# Reading a three-helix minibinder against a DUF4398 protein

Target, a DUF4398 domain-containing protein from a Xanthomonadales bacterium: MSFLRSTAAVSLLLLAACAHAPKERMAADCSPRDAWERVRAGEATQPACDAEEYQRAARLARELGGLEAQRAQLDTNLARLDAGSPEAGQTRRRIRQIDVDIEAIRGVAVTRGLVDNDQAIGSADHQQ
Starting binder, a 63-residue minibinder: MSEKVRDAYKRAIDILYYYNDDDPIDDIISEAVDILRGAGMSDKTAKFIVKEFLEIVKELKEK

Here is the predicted structure of the unmutated complex.
């Protein structure tokens, strides 16, 4: 879904103080879903929310992101290896294990209500 | 989520919820980790998930 607004909106003088910074809805609601979504979106800073549920959701999202990054690195490594080499076989095995880990972490997110509430799109279990 | 993973989740949560207070919690945690690893998870991920399950169990017991 391409909702690119790629046009150069230049008539800003009128607004003068047009905040170019994407002031995402600042008011962090400190919900676990907000924590999940911010981390999954790659936000480097988090609101100062000390609710345990918020912090747990953020940690879960960071764990998932780390696994995804490791998988992407292994895919890159695999592309450099001879397909018949022992190293390629080992790399494929690691990828399969990481895919199980990713599925498992997503399952925790579902159990916590973090994903199904916002997963109206592109879920991995779409159809058989 | 595969059936193996879902079954392992249920079993791991079950032993964390019903463990005997006389048992060392570290042994119960290790058993839950072993259950998750048996479903194919890495040691690190299984340990992470058991920590999450402990919080879930705590919430269930608080009513």
């Amino acid at each position: 879904m391409s909702f690119l607004r790629s046009t150069a909106a230049v008539s800003l003088l009128l607004l003068a103080a047009c905040a170019h910074a994407p002031k995402e809805r600042m008011a962090a609601d400190c919900s676990p879903r907000d924590a999940w979504e911010r981390v999954r979106a790659g936000e480097a800073t988090q609101p100062a929310c000390d609710a345990e549920e918020y912090q747990r959701a953020a940690r879960l999202a960071r764990e998932l992101g780390g696994l995804e990054a490791q998988r992407a690195q292994l895919d890159t490594n695999l592309a450099r290896l001879d397909a018949g080499s022992p190293e390629a076989g080992q790399t494929r095995r690691r990828i399969r294990q990481i895919d199980v880990d990713i599925e498992a972490i997503r399952g925790v997110a579902v159990t916590r209500g973090l994903v199904d509430n916002d997963q109206a799109i592109g879920s991995a279990d779409h159809q058989q | 989520m595969s059936e193996k993973v879902r079954d392992a989740y249920k079993r791991a949560i079950d032993i964390l919820y019903y463990y005997n207070d006389d048992d060392p919690i570290d042994d119960i945690i290790s058993e839950a980790v072993d259950i998750l690893r048996g479903a194919g998870m890495s040691d690190k991920t299984a340990k992470f998930i058991v920590k999450e399950f402990l919080e879930i169990v705590k919430e269930l017991k608080e009513k």

What does this target offer a binder? The site is almost entirely helical. Target residues L12, L14, L15, L60, L67, V100, A104, I105 and V108 supply greasy surface. Around them sit acids (E52, E53, E63, D101, E103) and arginines (R56, R59, R112).

The starting binder answers with helix 1, helix 3 and the loop before helix 3. Its Y9 lies against target A104, G107 and V108, and its side chain hydrogen-bonds to the backbone of A104. M41 covers A104, and T45 hydrogen-bonds to D101. F48 reaches R59, L60, E63 and I105, while binder E52 pairs with R112.

The structures and the rankings here are all computed; however plausible they look, nothing has been measured.

## 1. G40L + M41K

Two neighbours in the loop before helix 3 change: glycine becomes leucine, and methionine becomes lysine. Can this loop take a bulkier residue beside a charged one?

Result: the variant scores far below the starting design, which remains the current lead. In the lead, G40 lies lightly against target Q97 and V100, and M41 covers A104. The variant has no reliable predicted pose, so its new contacts cannot be read. One inference is that a charged lysine suits the nonpolar surface of A104 poorly, though G40L may share the blame.

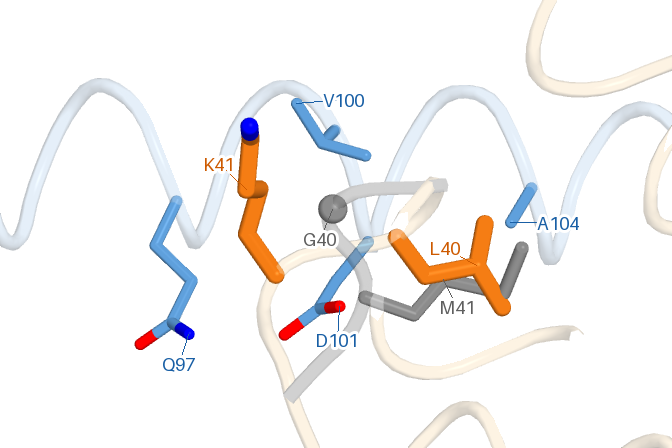
Close-up of G40L and M41K, with the variant laid onto the earlier design's pose, the old side chains gray, the new ones orange, and target residues Q97, V100, D101 and A104 blue. Throughout, dashed lines are the polar contacts of just the one model drawn; a bond that most other predictions lack is treated as absent in the text.

## 2. Y9L + M41I + I49L

Now three residues facing the target change together: Y9 in helix 1, M41 in the loop and I49 in helix 3. What happens when all three become aliphatic?

Result: a plain predicted gain, and all three changes carry forward into a new current lead. L9 gives up tyrosine's hydrogen bond and keeps only V108. I41 still covers A104, and L49 rests lightly among L60, A104, I105 and V108. Elsewhere, K10 now meets L12, and I13 meets S11 and L15. Aliphatic side chains plausibly suit this greasy patch, but the three changes are not separated.

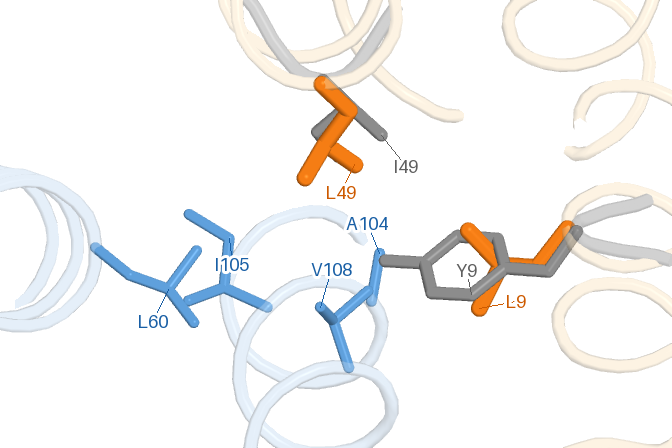
Close-up of Y9L and I49L, with the old binder laid onto the new pose and target residues L60, A104, I105 and V108 shown.

## 3. K10L + A39F + T45K

Helix 1 loses a lysine, helix 2 gains a phenylalanine, and T45, near the start of helix 3, becomes lysine. Does a longer, charged side chain help at 45?

Result: a large predicted loss; the current lead stays. T45 had a hydrogen bond to target D101 and contact with I105. K45 still reaches D101, but now also L67 and E63, pairing with E63 as K44's own salt bridge there disappears. L10 loses K10's hold on L12, while F39 touches V100 only lightly, as A39 did. Perhaps the long lysine disturbs a spot that suits small, polar threonine; this mixture cannot prove it.

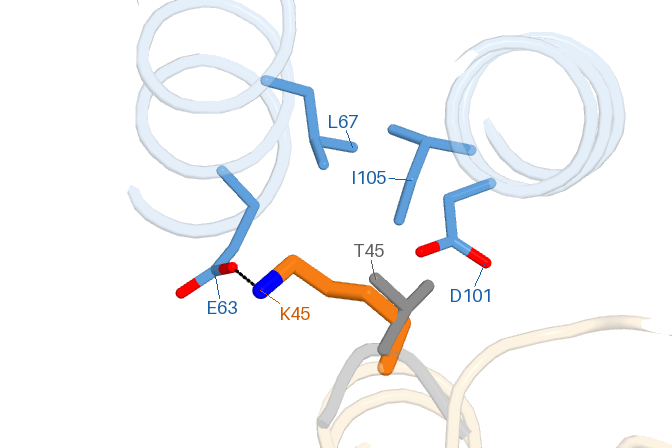
Close-up of T45K, with target residues E63, L67, D101 and I105 shown.

## 4. Y18L + A39T + L49E

Y18 lies at the end of helix 1, A39 in helix 2 and L49 in helix 3. Would a negative charge be welcome at 49?

Result: this variant scores far below the current lead, which is kept. The lead has Y18 against target T7, A39 near V100, and L49 among L60, A104, I105 and V108. The variant's pose is too uncertain to show what replaces them. A likely reason is that glutamate brings charge into mostly nonpolar surroundings, but the other two changes are not ruled out.

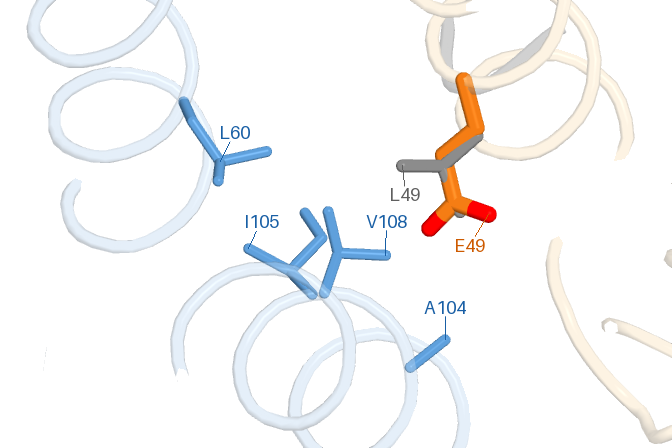
Close-up of L49E, with the variant laid onto the earlier design's pose and target residues L60, A104, I105 and V108 shown.

## 5. M1L + F48L + E55D

Each of these swaps is conservative on paper. Is similar chemistry enough?

Result: apparently not here, as the predicted loss is large and the lead stands. L48 meets target L60 and E63, just as F48 did. L1 keeps E103 but loses G107, and D55 pairs with R56 where E55 paired with R59. The whole pose shifts, and L9, K10 and I13 lose contacts in helix 1. Leucine is smaller than phenylalanine and lacks its ring, which may matter, but the loss cannot be assigned to one change.

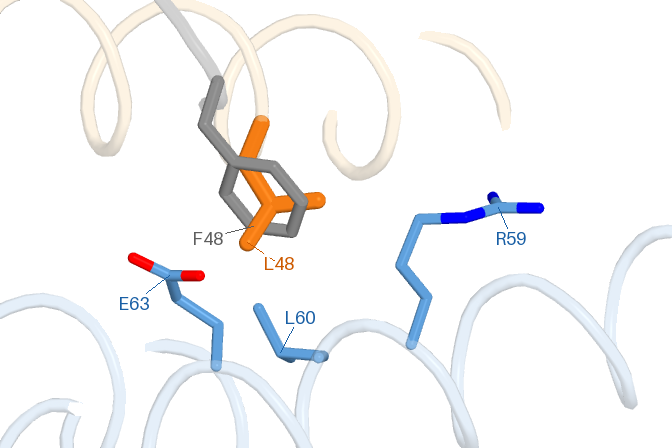
Close-up of F48L, with target residues R59, L60 and E63 shown.

## 6. D14T + L49Y

Position 49 returns, this time with an aromatic residue, alongside D14T in helix 1. Is there room for a ring?

Result: the variant falls far below the current lead, which does not change. D14 had been touching target T7, and L49 had been lying lightly among L60, A104, I105 and V108. Again, no dependable pose emerges. Tyrosine's greater bulk may be the difficulty, with D14T as an unseparated partner.

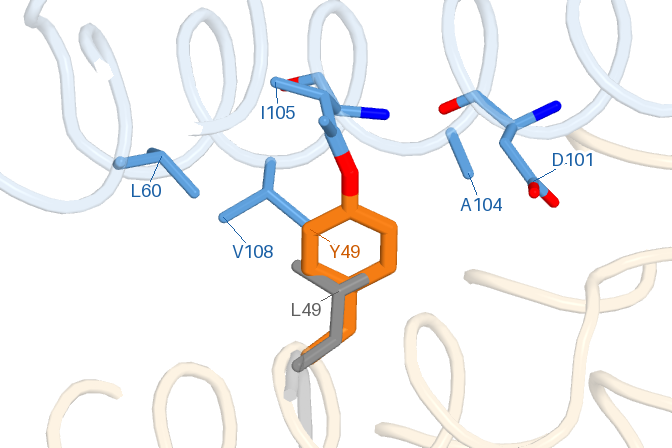
Close-up of L49Y, with target residues L60, D101, A104, I105 and V108 shown.

## 7. L9F + F53D

Helix 1 gains a ring at 9 while helix 3 loses one at 53. Do the two balance?

Result: the score is level with the lead, so neither change is adopted. F9 touches target A104 as well as V108. D53 trades F53's contacts with L15 and V108 for a salt bridge to R112. The pose shifts, and V5, K10 and I13 lose contacts. The new charge pairing may offset some of the lost greasy contact.

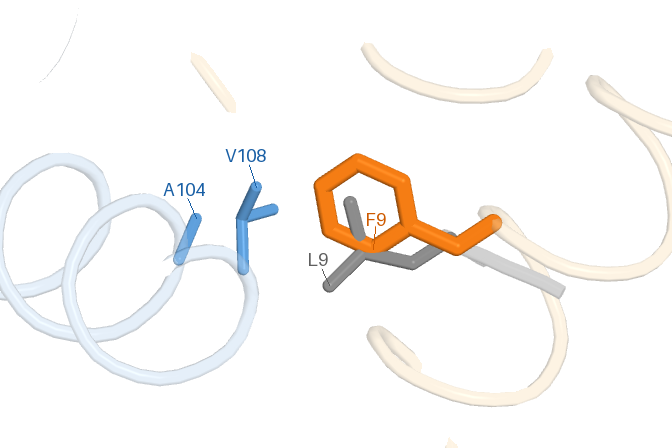
Close-up of L9F, with target residues A104 and V108 shown.

## 8. R6D + I41M

R6 in helix 1 has no steady contact with the target; I41 in the loop does. What if methionine returns at 41?

Result: no real change in predicted standing, and the lead is retained. M41 covers target A104 as I41 does, and D6 is as idle as R6. Both residues at 41 are nonpolar, which plausibly explains why either is accepted.

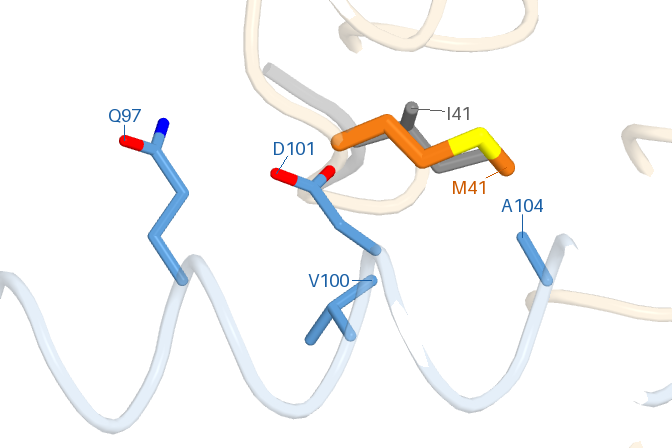
Close-up of I41M, with target residues Q97, V100, D101 and A104 shown.

## 9. Y18K + E52D + E59H

Three changes alter charge or length at the ends of helices 1 and 3. How much does the exact acid matter?

Result: about even with the current lead, which stays. D52 pairs with target R112 instead of R59. H59 gives up a salt bridge to R56, but also E59's closeness to the like-charged target E52 and E53. K18 loses Y18's contact with T7. Keeping a negative charge at 52 may be enough to keep an arginine partner.

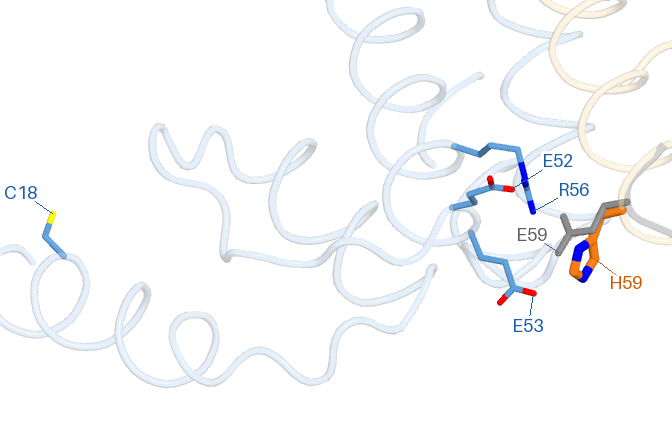
Close-up of E59H, with target residues C18, E52, E53 and R56 shown.

## 10. K10M + K44Y

Two lysines go, one from helix 1 and one from the start of helix 3. Are their charges needed?

Result: the variant matches the lead without passing it, so the lysines stay. M10 only grazes target A8 and L12. Y44 replaces K44's salt bridge to E63 with a hydrogen bond. Tyrosine's polar group may partly stand in for the lost charge, although the pose shifts and I13 and Y17 lose contacts.

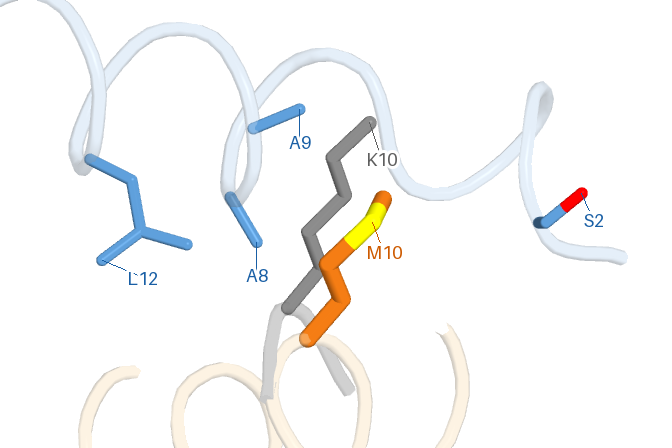
Close-up of K10M, with target residues S2, A8, A9 and L12 shown.

## 11. K10E + I13L

Both positions lie on helix 1. What if the charge at 10 is reversed?

Result: level again, and the current lead is unchanged. E10 still rests against target L12, and L13 keeps S11 and L15. L12 is uncharged, so it plausibly has little preference between lysine and glutamate. K44's salt bridge to E63 is lost.

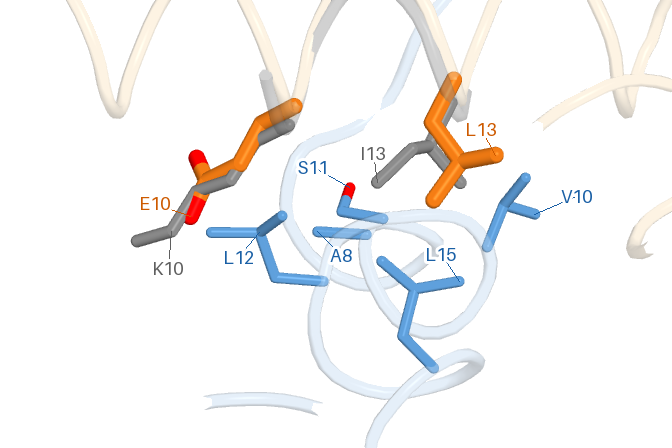
Close-up of K10E and I13L, with target residues A8, V10, S11, L12 and L15 shown.

## 12. L16A + R37M + K44S

L16 and R37 have no steady contact with the target, but K44 does. Can its salt bridge simply be removed?

Result: the prediction barely moves, and the lead holds. S44 makes no steady contact, so the pairing with target E63 is gone. The pose shifts, and K10 and I13 lose their contacts too. The K44 salt bridge may contribute little, though three changes at once could hide a cost.

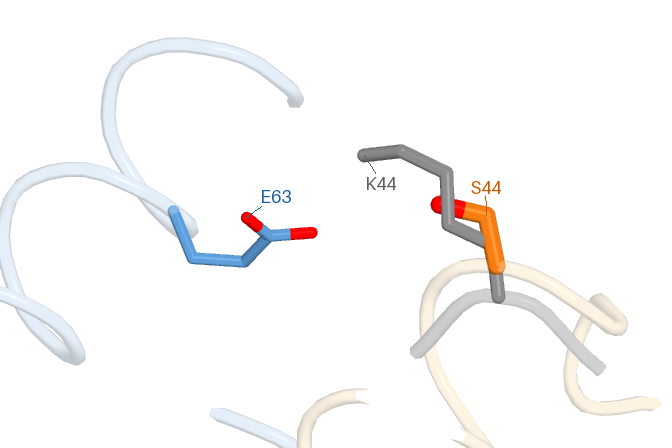
Close-up of K44S, with target residue E63 shown.

## 13. Y18F + E52D

Aspartate is tried at 52 again, now with phenylalanine at 18. Does the shorter acid still find a partner?

Result: yes, and the score is on a par with the current lead, which remains. D52 again pairs with target R112 rather than R59. F18 loses T7, and S2, K10 and I13 lose contacts, while I56 gains R112. As before, the retained negative charge is the likely reason 52 tolerates the swap.

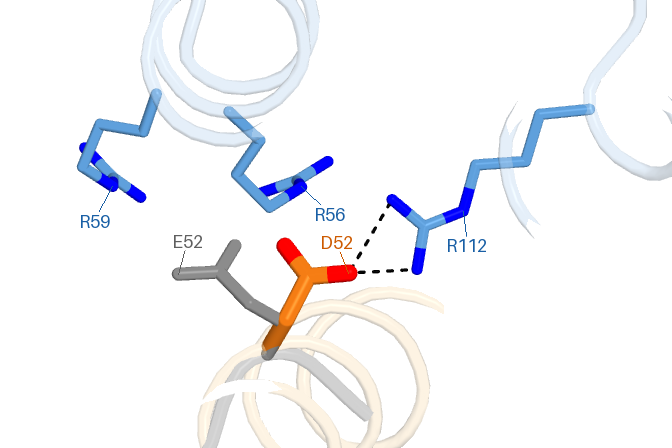
Close-up of E52D, with target residues R56, R59 and R112 shown.

## 14. K44Y + T45K

Here the lysine effectively moves one position along helix 3. Is that an even trade?

Result: a large predicted loss, leaving the lead in place. K45 takes over the salt bridge to target E63 and still touches L67, D101 and I105, but T45's hydrogen bond to D101 is gone. Y44 only brushes E63. K44Y was level in another pairing, so suspicion falls on T45K, where a small polar residue may fit better than a long charged one.

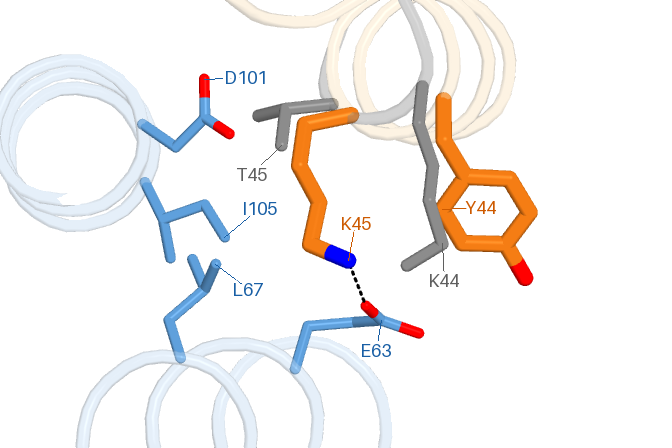
Close-up of T45K and K44Y, with target residues E63, L67, D101 and I105 shown.

## 15. K10L + A39N + E55S

In helix 3, E55 gives up its charge for a small hydroxyl. Can serine do the job?

Result: the variant ties with the current lead and is not carried forward. S55 hydrogen-bonds to target R56, where E55 had a salt bridge with R59. L10 loses L12, and N39 touches V100 as lightly as A39 did. Serine's polarity plausibly offsets the missing charge.

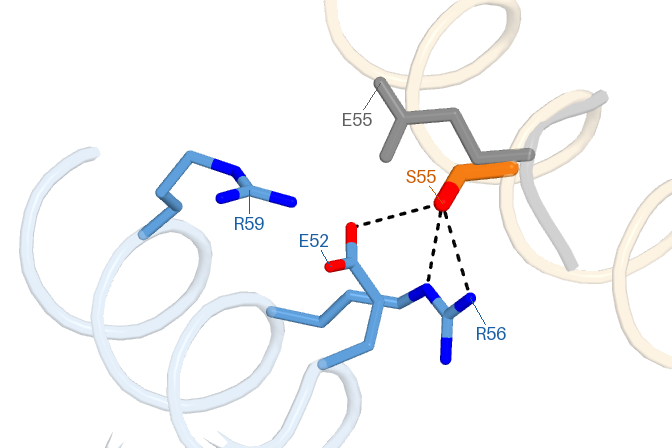
Close-up of E55S, with target residues E52, R56 and R59 shown.

## 16. K10E + E55S

Two changes already seen in other company now meet. What do they do together?

Result: this variant scores plainly above the lead, and both changes carry forward into a new current lead. E10 stays against target L12. S55 hydrogen-bonds to E52 and R56, replacing the salt bridge to R59, and I56 gains R112. Removing E55's negative charge near acidic E52 may help, but the pair does not show how the gain is shared.

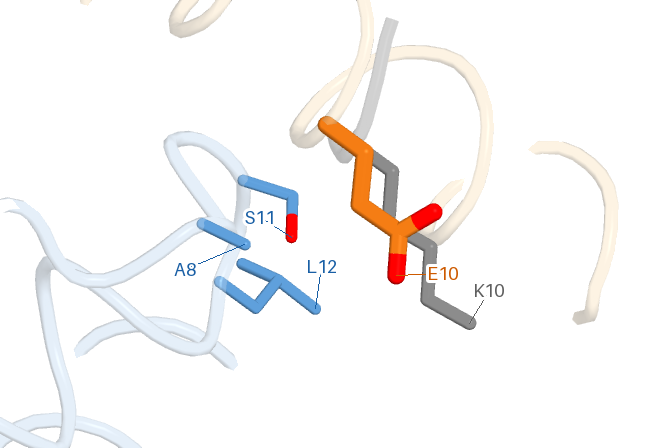
Close-up of K10E, with target residues A8, S11 and L12 shown.

## 17. E31I + R37M + S55E

Glutamate returns at 55, with two helix 2 changes away from the target. Does restoring the charge help?

Result: a plain predicted loss, so S55 stays. E55 forms salt bridges with target R56 and R59 but loses the hydrogen bond to E52. Repulsion from that acid could outweigh the arginine pairings, though the contacts alone do not settle it.

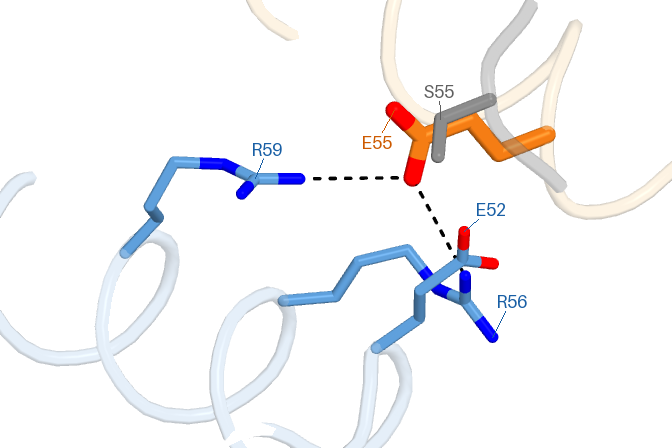
Close-up of S55E, with target residues E52, R56 and R59 shown.

## 18. Y19N + I25H + S55E

The same return to glutamate now comes with different partners, neither in steady contact with the target. Does the pattern repeat?

Result: it does; the variant scores plainly below the current lead, which is kept. E55 pairs with target R59 and gives up serine's hydrogen bonds to E52 and R56. The same charge clash with E52 is a reasonable inference, still clouded by the accompanying changes.

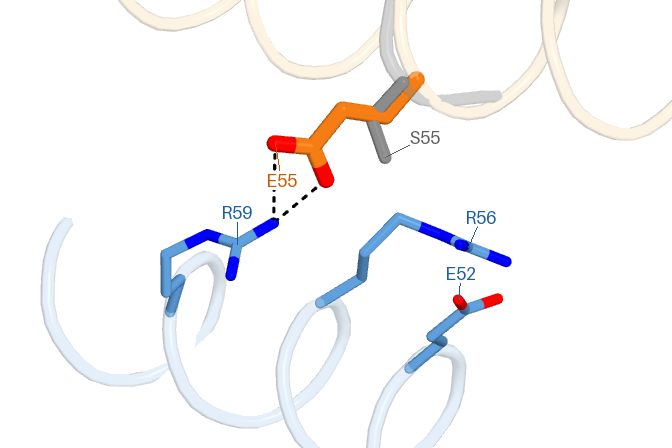
Close-up of S55E in this second combination, with target residues E52, R56 and R59 shown.

## What this target wants from a binder

The overall best is the lead from variant 16, which carries Y9L, K10E, M41I, I49L and E55S. It is predicted to rank far above the starting design.

Final binder: MSEKVRDALERAIDILYYYNDDDPIDDIISEAVDILRGAGISDKTAKFLVKEFLSIVKELKEK

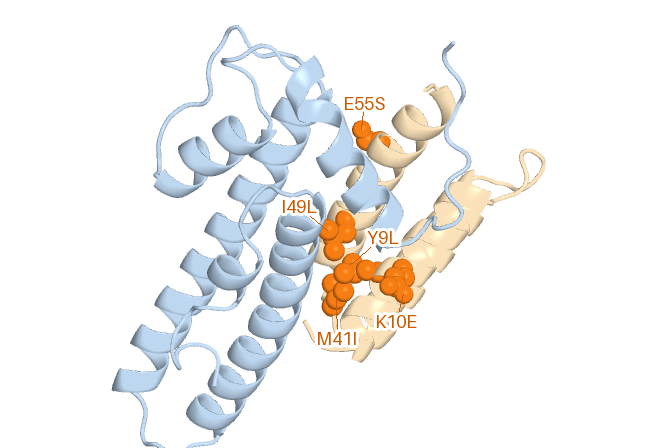
The whole final complex, with the target pale blue, the binder pale orange, and the side chains that differ from the start shown as orange spheres.

What do the predictions favor? First, nonpolar side chains over the target's greasy helical surface. Leucine at 9 and 49 and isoleucine at 41 belong to the best design. Phenylalanine at 9 and methionine at 41 also hold level in mixed variants. Lysine at 41, and glutamate or tyrosine at 49, appear only in large losses, so they are best avoided, with the caution that each had company.

Second, keep T45, which hydrogen-bonds to target D101; both variants with lysine there fall far behind. S42 also hydrogen-bonds to D101, but is never tested. F48 is worth keeping for its broad contact with R59, L60, E63 and I105, though the case against leucine rests on one mixed variant.

Third, place charge with care. An acid at 52 can pair with R59 or R112, and aspartate is tolerated. At 55, close to target E52 as well as the arginines, small polar serine looks better than glutamate. Position 10 is forgiving, and glutamate there is part of the best design. K44's salt bridge to E63 looks dispensable.